Researcher: The target is an NAD(P)-dependent dehydrogenase of the short-subunit alcohol dehydrogenase family, from Bacteroidota.

Target sequence: MNKFEGKTIFITGGTSGIGKATAKEFLDQGAKVIFTSRKQENVEKTEKELGENAKGFVSDAGKWQDIENLTSKLTNHTDQVDVLFVNAGFAGFSPVTETTQEEWDNQFNTLAKGGFFTAQKTLPLMKEGSNIIFNASIVTDMAMDGGAVYSAAKSAVKHISKSYANELKGNKIRVNSISPGPIGTNFYNEAGLPDEQKENMKEQIKQQVPMRRFGEAKEIAKTVAFLASDDASYITGHDIQVDGGMVQL

Starting nanobody, numbered sequentially: QVQLVESVGGLVQPGDSLRLSCAASGPTGGFNYMAWFRQVPGKEREFVSHIAWNGNTVYADSVEGRFTISRDSAKRTVYLQMNTLAPEDTAAYYCAAVQYVYEGPWYEPEYDSWGQGTLVTVSS

The predicted pose of the binder on its target:
Amino acid sequence: MNKFEGKTIFITGGTSGIGKATAKEFLDQGAKVIFTSRKQENVEKTEKELGENAKGFVSDAGKWQDIENLTSKLTNHTDQVDVLFVNAGFAGFSPVTETTQEEWDNQFNTLAKGGFFTAQKTLPLMKEGSNIIFNASIVTDMAMDGGAVYSAAKSAVKHISKSYANELKGNKIRVNSISPGPIGTNFYNEAGLPDEQKENMKEQIKQQVPMRRFGEAKEIAKTVAFLASDDASYITGHDIQVDGGMVQL
Amino acid sequence: QVQLVESVGGLVQPGDSLRLSCAASGPTGGFNYMAWFRQVPGKEREFVSHIAWNGNTVYADSVEGRFTISRDSAKRTVYLQMNTLAPEDTAAYYCAAVQYVYEGPWYEPEYDSWGQGTLVTVSS
């Protein structure tokens, strides 16, 4: 279906995983996609893979200089953004007793600060009927060993989404977040790591998920596209868990 | 990104011990995993051991009981204590690290940093 024909989608962190799957979903539905990566080689590889309706540029959500320039870089590619997917990010782990200030800053600068200002810098190109989706995580609803800073930063993202929804309601811009659980379409094989141990680790995670499997990146992508579509016209300020039932069941 | 530097290896005799270290530097904080791999020229790189952020360790069957991985988080350094060395342990030893896990905490880690390698030769 061409639900997004004539629409321009901006995706941060669009060269792997959920971001790339989401770019592909919107392209399959007739959209033009603009995406970012931290590395030019990944931008080029992804443009080649996704085709001529996908254009990327280098931007690091954790670097203020890149965020400061975001509006001007976007204007070079488009007059408008109809959907923003705030997705750039990563996870780091440490015991609370060993967490460094540098680790704290890296997580918050990329996830919370980067997410907030990415949305702010994109708004000048967004009109009535546009929408924003933030990528949160189910860790906002659960404690997890080693995940204190990551979970705190993602919790900030979830609340940032709610605040944007509240302040943009008069502009008729919907803002929602998604909270993915375990997603794995490309489990990497480490060279030499025993295959049995890899399989045992995967099985332990699957046993924690009521649906007994990892989700696929395309399953998240389809939920993002739903939230971005007119089918979700009465949904704003919401966080949708896409986790195979892991938090609720 | 993260820079990894292995200690100098060496030439040793069968039954000897050797300790390798790998120091990490760069603008980043902690590590999800640090690991050792090894490679005999002409063969594929082989997993030796890793240590996770929570201290959990994994060893290849060929070295379990003889090698011990450990870390000093304050120095951002991982160690490989190699005991009872045999000629088949001769290889270039590489330090590797996972700093980031994309897609969240349940993804299998991907080693994103590698050292230059250091040669360990065990006489035959």
């Amino acid at each position: 279906m061409n639900k997004f024909e004539g629409k321009t989608i901006f995706i941060t962190g669009g060269t792997s995983g959920i971001g790339k799957a989401t770019a592909k979903e919107f392209l399959d539905q007739g959209a033009k996609v603009i995406f970012t990566s931290r590395k030019q080689e990944n931008v080029e590889k992804t443009e080649k893979e996704l085709g001529e309706n996908a254009k990327g540029f280098v931007s690091d959500a954790g670097k203020w200089q890149d965020i400061e320039n975001l509006t001007s870089k976007l204007t070079n590619h488009t007059d408008q953004v109809d959907v923003l997917f705030v997705n750039a990010g990563f996870a780091g782990f440490s015991p609370v007793t060993e967490t460094t200030q540098e680790e704290w800053d890296n997580q918050f600068n990329t996830l919370a600060k980067g997410g907030f200002f990415t949305a702010q810098k994109t708004l000048p190109l967004m009109k009535e009927g546009s929408n924003i989706i933030f990528n949160a995580s189910i860790v906002t609803d659960m404690a997890m060993d080693g995940g204190a800073v990551y979970s705190a930063a993602k919790s900030a993202v979830k609340h940032i989404s709610k605040s944007y929804a509240n302040e943009l309601k008069g502009n008729k811009i919907r803002v929602n977040s998604i909270s993915p659980g375990p997603i794995g379409t490309n489990f990497y094989n480490e060279a030499g790591l025993p295959d049995e141990q890899k399989e045992n680790m995967k099985e332990q995670i699957k046993q924690q998920v009521p649906m007994r499997r990892f989700g696929e990146a395309k399953e998240i992508a389809k939920t993002v596209a739903f939230l971005a579509s007119d089918d979700a016209s009465y949904i704003t300020g919401h966080d949708i868990q896409v986790d195979g039932g892991m938090v609720q069941l | 990104q993260v820079q990894l530097v292995e200690s100098v290896g060496g030439l040793v005799q069968p039954g000897d011990s050797l300790r390798l270290s790998c120091a990490a530097s760069g603008p980043t904080g902690g590590f999800n995993y640090m690991a050792w791999f090894r490679q005999v020229p002409g063969k594929e790189r082989e997993f030796v051991s890793h240590i996770a952020w929570n201290g959990n360790t994994v060893y290849a069957d060929s070295v379990e009981g003889r090698f011990t991985i450990s870390r000093d988080s304050a120095k951002r350094t991982v160690y490989l204590q190699m005991n009872t060395l045999a000629p088949e342990d001769t290889a270039a030893y590489y330090c590797a690290a996972v700093q980031y896990v994309y897609e969240g905490p349940w993804y299998e880690p991907e080693y994103d940093s590698w050292g230059q390698g250091t040669l360990v030769t065990v006489s035959s």

Modeller: All structures and binding effects here are model predictions, so experiments might show something different.

Researcher: Is Pro27 to Lys with Pro105 to Tyr deleterious to binding?

Modeller: No, it is predicted to be about neutral, so the starting design stays. CDR1 position 27 contributes little either way. In CDR3, Pro105 rests on the target's Phe93, Met144 and Tyr150, while tyrosine lies against Gly17, Ile183 and Thr185, apparently trading one patch for another.

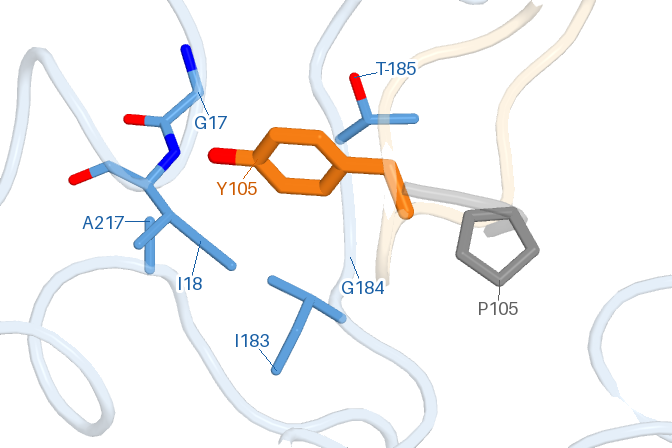
Pro105 to Tyr near target Gly17, Ile183 and Thr185, with the old binder laid onto the new pose (old side chain gray, new orange, target residues blue). Throughout, dashed lines are the polar contacts of just the one model drawn; the discussion ignores those that don't recur across predictions.

Researcher: Trp106 to Lys: good idea or bad idea?

Modeller: Bad idea; predicted binding drops sharply, with no reliable placement of the binder. This CDR3 tryptophan covers the target's Ile138, Gly181, Pro182 and Ile205, a nonpolar surface that probably suits a broad ring better than a charged chain.

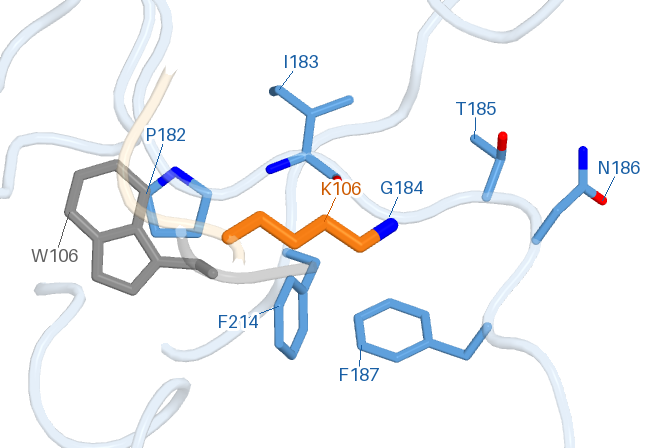
Trp106 to Lys, laid onto the earlier pose, near target Pro182, Ile183 and Phe187.

Researcher: In which direction does Pro109 to Asn push binding?

Modeller: Steeply downward in the prediction, leaving the pose uncertain. Pro109 has no lasting target contact, so contacts don't explain this. Its rigid ring may help shape CDR3.

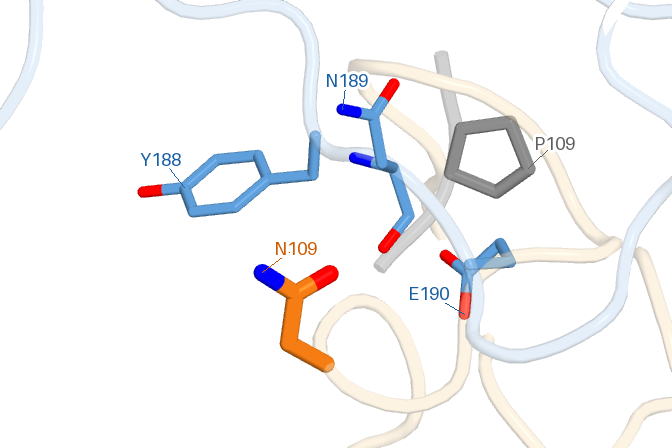
Pro109 to Asn, laid onto the earlier pose, near target Tyr188, Asn189 and Glu190.

Researcher: Is Tyr100 to Arg with Gly104 to Tyr deleterious?

Modeller: No, it is predicted to be advantageous, and this variant becomes the running best. In CDR3, Arg100 keeps the old contact with the target's Phe90, though it sits near the like-charged Arg38. Where glycine offered almost nothing, Tyr104 meets the target's Met144, Gly181 and Pro182 and forms a backbone hydrogen bond with Ile183. Filling that space may help, but the pose shifts and neither mutation is isolated.

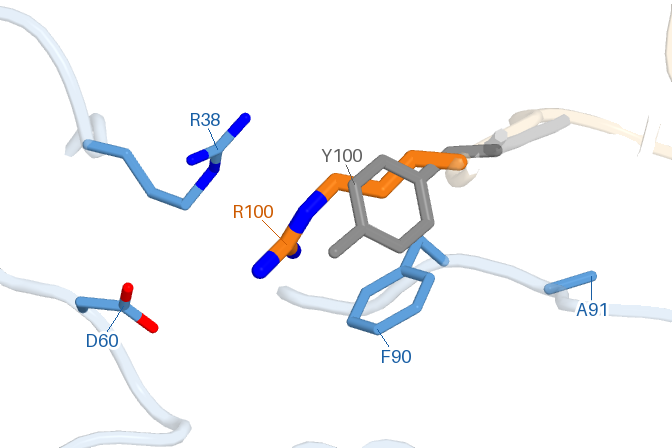
Tyr100 to Arg beside target Arg38 and Phe90.

Researcher: Arg100 to Lys with Tyr107 to Arg: good or bad?

Modeller: Bad; predicted binding falls, and no dependable pose emerges. Lysine preserves the charge at 100, whereas Arg107 puts a charge where a CDR3 ring lay against the target's Phe187 and Phe214. That seems the harsher change, though either could be responsible.

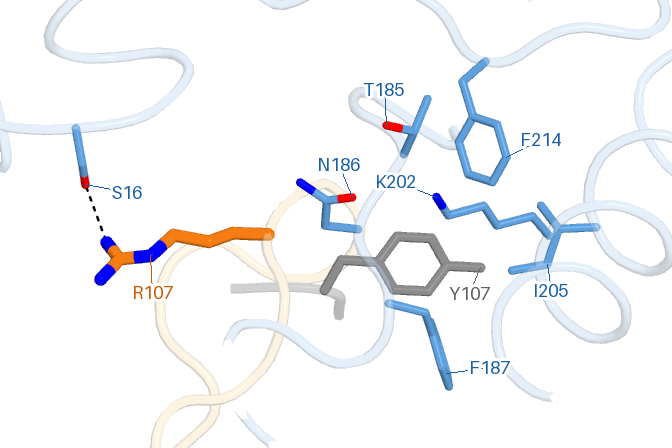
Tyr107 to Arg near target Phe187 and Phe214.

Researcher: Which way does Phe31 to Met with Tyr107 to Phe push binding?

Modeller: Downward, as modelled. CDR1 position 31 only grazes the target's Phe93 either way. Phe107 keeps the target's Phe214 but swaps Phe187 for Thr185. The pose moves and the binder's Tyr104 loses its backbone bond, so a ring alone may not suffice at 107.

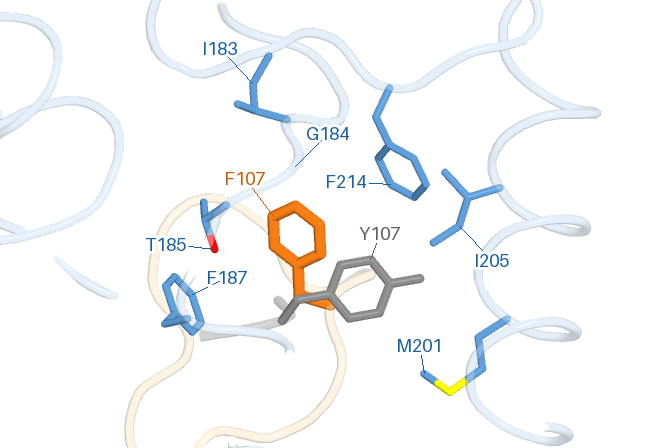
Tyr107 to Phe among target Thr185, Phe187 and Phe214.

Researcher: Does Gly30 to Ile with Tyr107 to Met harm binding?

Modeller: Yes, the prediction is weaker. In CDR1, Ile30 replaces a backbone hydrogen bond to the target's Glu103 with packing against that residue and Phe93. The pose shifts, and flexible Met107 merely brushes the target's loop around Phe187, perhaps a poor substitute for tyrosine's flat face.

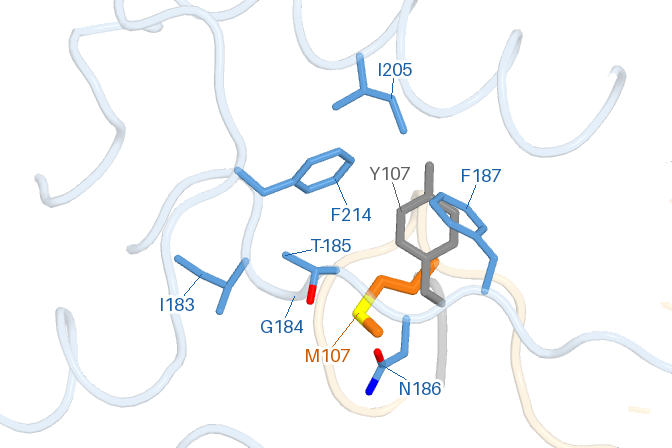
Tyr107 to Met near target Ile183, Phe187 and Phe214.

Researcher: Arg100 to Ile with Tyr104 to Phe: good idea or bad?

Modeller: Bad; expected affinity plunges, and the binder has no trustworthy placement. Both mutations remove polar groups, one beside the target's Arg38 and Phe90, the other near Met144 and Pro182. The earlier contacts don't reveal which loss matters.

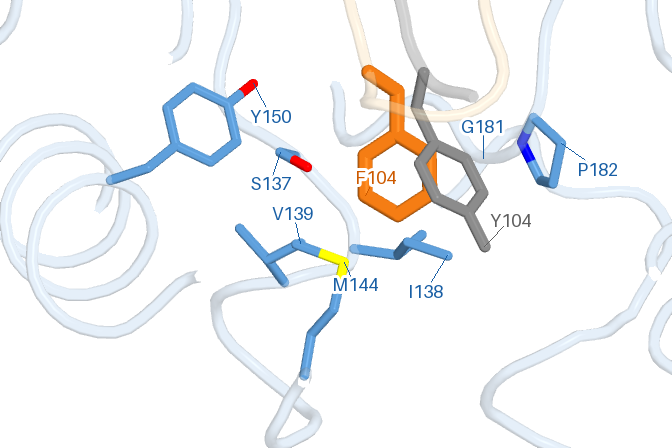
Tyr104 to Phe near target Met144, Gly181 and Pro182.

Researcher: Where do Tyr33 to Lys and Trp53 to Tyr take binding?

Modeller: Far downward in the prediction, again without a settled pose. CDR1's Tyr33 lay against the target's Tyr188, and CDR2's Trp53 spanned Phe93, Ser94, Pro95, Asp145 and Gly146. Lysine and a smaller ring plausibly cover these surfaces less well.

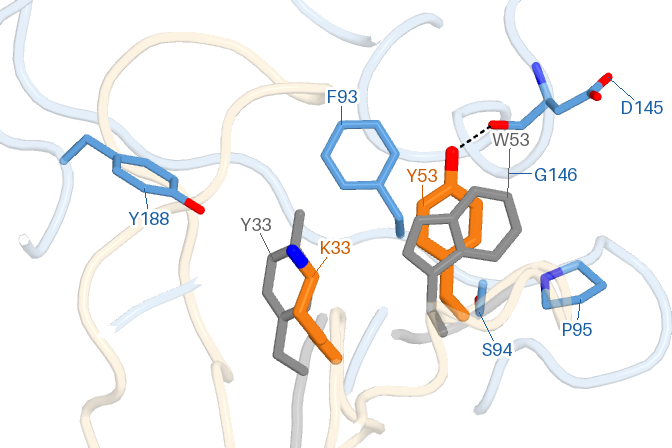
Trp53 to Tyr and Tyr33 to Lys, with target Phe93, Pro95, Asp145 and Tyr188.

Researcher: Is Thr28 to Asn with Tyr102 to Ser deleterious?

Modeller: No, predicted binding improves, making this the running best. CDR1's Thr28 had only fleeting contacts, while Asn28 forms backbone hydrogen bonds to the target's Thr100 and Glu102. In CDR3, Ser102 gives up the target's Gly89 and Phe90. As the pose shifts, the binder's Glu103 takes over that patch and hydrogen-bonds to target Tyr150. Either mutation could drive the gain.

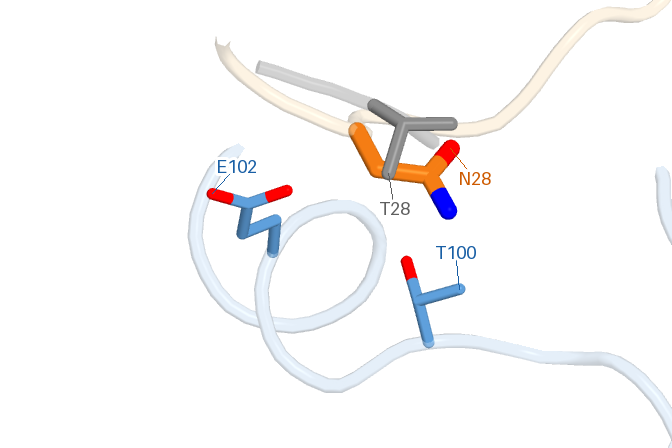
Thr28 to Asn beside target Thr100 and Glu102.

Researcher: Pro105 to Ser: good or bad for binding?

Modeller: Good; computed affinity rises, and this becomes the running best. Proline rested on the target's Gly184, whereas serine hydrogen-bonds to the backbone of Ile183. The binder's Tyr104 also gains a hydrogen bond to target Asn135, though other CDR3 contacts are lost. A small hydrogen-bond donor appears to suit this stretch of backbone.

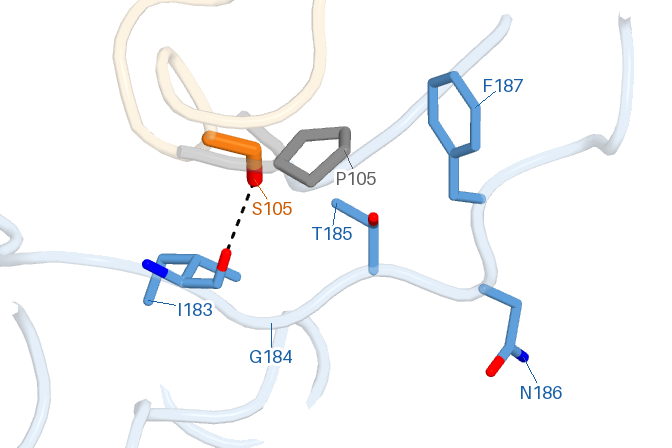
Pro105 to Ser beside target Ile183 and Gly184.

Researcher: In which direction does Asn32 to Gly with Ser105 to Asp push binding?

Modeller: Downward, by prediction. In CDR1, Gly32 loses asparagine's hydrogen bond to the target's Phe93 backbone. Asp105 bonds to the target's Thr185 and touches Phe187, but both it and the binder's Tyr107 let go of the Ile183 backbone. Unlike serine, a charged carboxylate cannot donate a hydrogen bond.

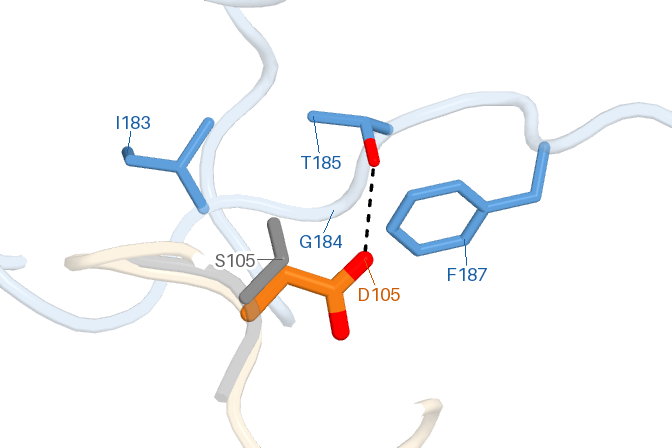
Ser105 to Asp near target Ile183, Thr185 and Phe187.

Researcher: Is Asn28 to Arg with Ser105 to Lys detrimental?

Modeller: Yes, severely so in the model. Arg28 loses the bonds to the target's Thr100 and Glu102, and Lys105 loses the one to Ile183. Neither long chain finds a firm replacement, despite the acidic target residue near 28.

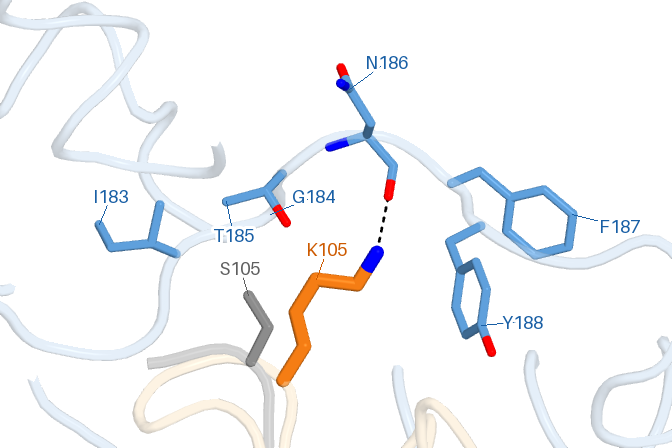
Ser105 to Lys near target Ile183, Thr185 and Phe187.

Researcher: Asn28 to Pro with Tyr104 to Ala: good idea or bad?

Modeller: Bad; predicted binding drops. Pro28 touches the target's Glu102 but lacks a backbone NH, and both hydrogen bonds disappear. Tyr104 by now nestles among the target's Ile18, Ser137 and Pro180, hydrogen-bonding to Asn135, Ala136 and Lys154. Alanine retains only the contacts with Ile183, probably leaving that pocket empty.

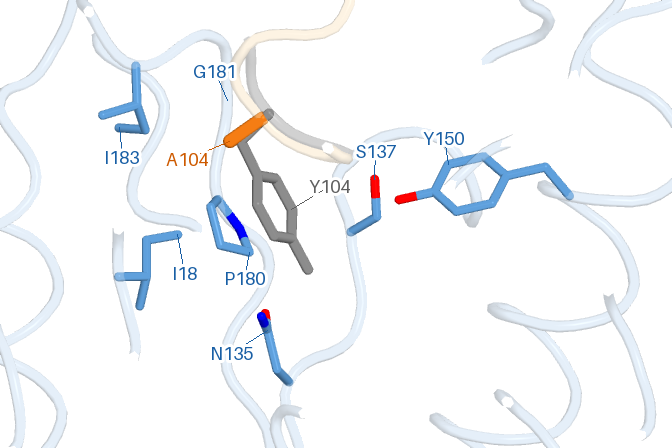
Tyr104 to Ala among target Ile18, Asn135, Pro180 and Ile183.

Researcher: Which way does Asn28 to Lys with Val58 to Asn move binding?

Modeller: Down, as computed. CDR2 position 58 touches the target's Leu193 and Gln197 either way, although asparagine is a less natural partner for leucine. Lys28 leans on the target's Glu102 without the two backbone bonds, which may be the larger cost.

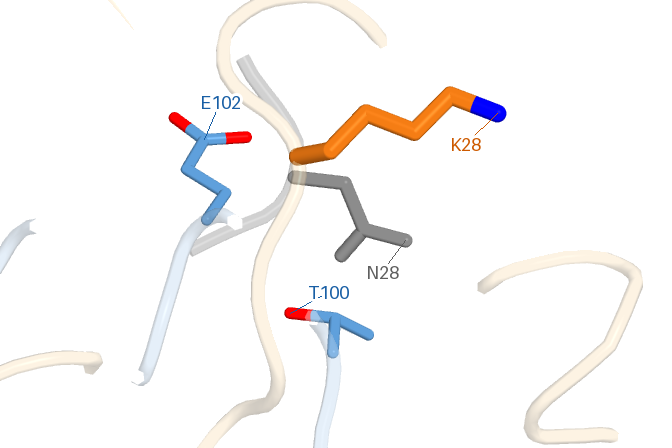
Asn28 to Lys beside target Thr100 and Glu102.

Researcher: Is His50 to Phe with Ser102 to Arg deleterious?

Modeller: No, it is predicted to help and becomes the running best. CDR2 position 50 stays against the target's Leu193, which plausibly prefers nonpolar phenylalanine. Arg102, like serine, makes only glancing contact. The binder's Glu108 also gains contact with target Thr185, and its Pro109 a backbone bond to target Asn189. The credit can't be divided.

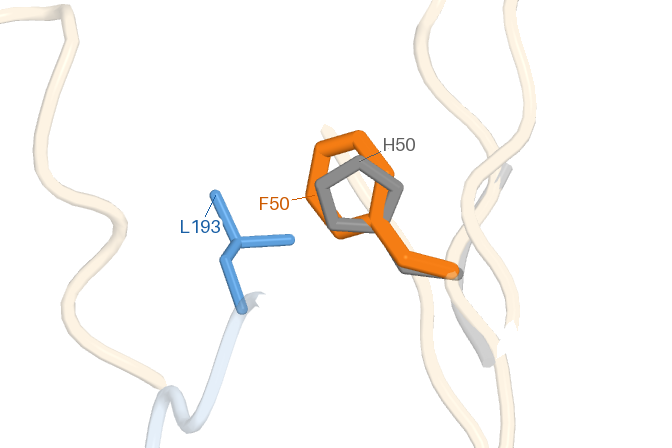
His50 to Phe against target Leu193.

Researcher: Arg100 to Phe with Tyr111 to Leu: good or bad?

Modeller: Bad; predicted binding falls steeply. Phe100 escapes the like charge of the target's Arg38 and bonds to Ala91 through its backbone, but loses the packing against Arg38 and Phe90. Position 111 in CDR3 remains peripheral. The pose shifts, breaking the binder's Asn28 backbone bonds and its Arg71 salt bridge to target Glu98.

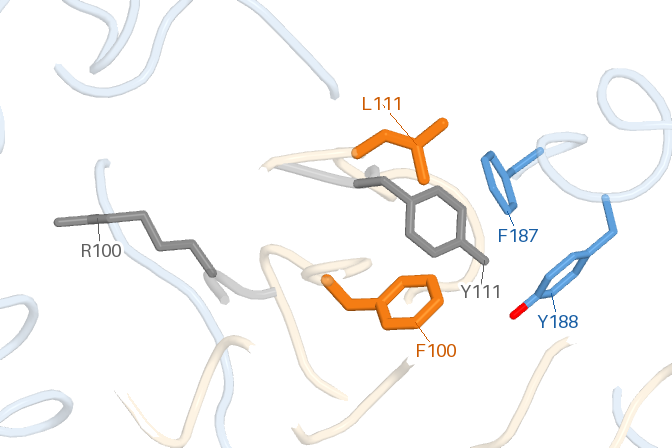
Arg100 to Phe and Tyr111 to Leu, with the old binder laid onto the new pose and target Phe187 and Tyr188 drawn.

Researcher: Which design is best overall?

Modeller: The one carrying Thr28 to Asn, His50 to Phe, Tyr100 to Arg, Tyr102 to Arg by way of Ser, Gly104 to Tyr and Pro105 to Ser. It is predicted to bind far better than the start, with a confidently modelled interface.

Final sequence: QVQLVESVGGLVQPGDSLRLSCAASGPNGGFNYMAWFRQVPGKEREFVSFIAWNGNTVYADSVEGRFTISRDSAKRTVYLQMNTLAPEDTAAYYCAAVQRVREYSWYEPEYDSWGQGTLVTVSS

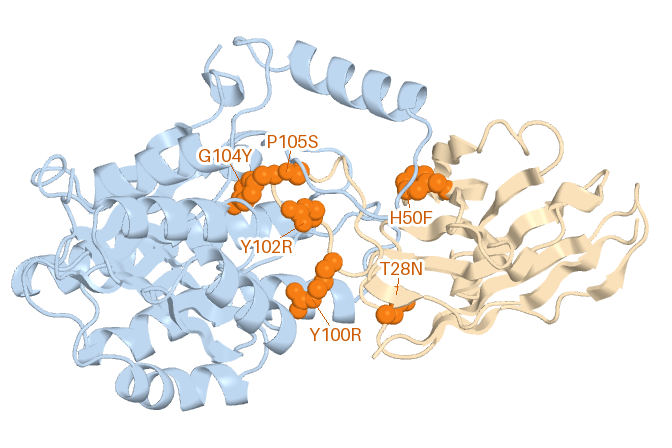
The final complex, with the target pale blue, the binder pale orange and side chains that differ from the start as orange spheres.

Researcher: What does this target want from a binder?

Modeller: The predictions favor a CDR3 that combines aromatic packing with hydrogen bonds around the target's Ile183. That means Tyr104 in the partly polar pocket, small Ser105 against the backbone, Trp106 on nonpolar surface, and Tyr107 both packing and bonding, with Pro109 retained. The binder's Glu103 and Glu108 pair with the target's Lys154 and Lys202.

Outside CDR3, the predictions favor Asn28 and Asn32 for hydrogen bonds, Trp53 across the target's Phe93 patch, and nonpolar Phe50 and Val58 against its Leu193.

They disfavor lysine at 106 and asparagine at 109. With less certainty, since these mutations came in pairs, they also argue against charge at 105, long basic chains or proline at 28, and replacing Tyr104, Tyr107 or Arg100, despite that arginine's like-charged neighbor.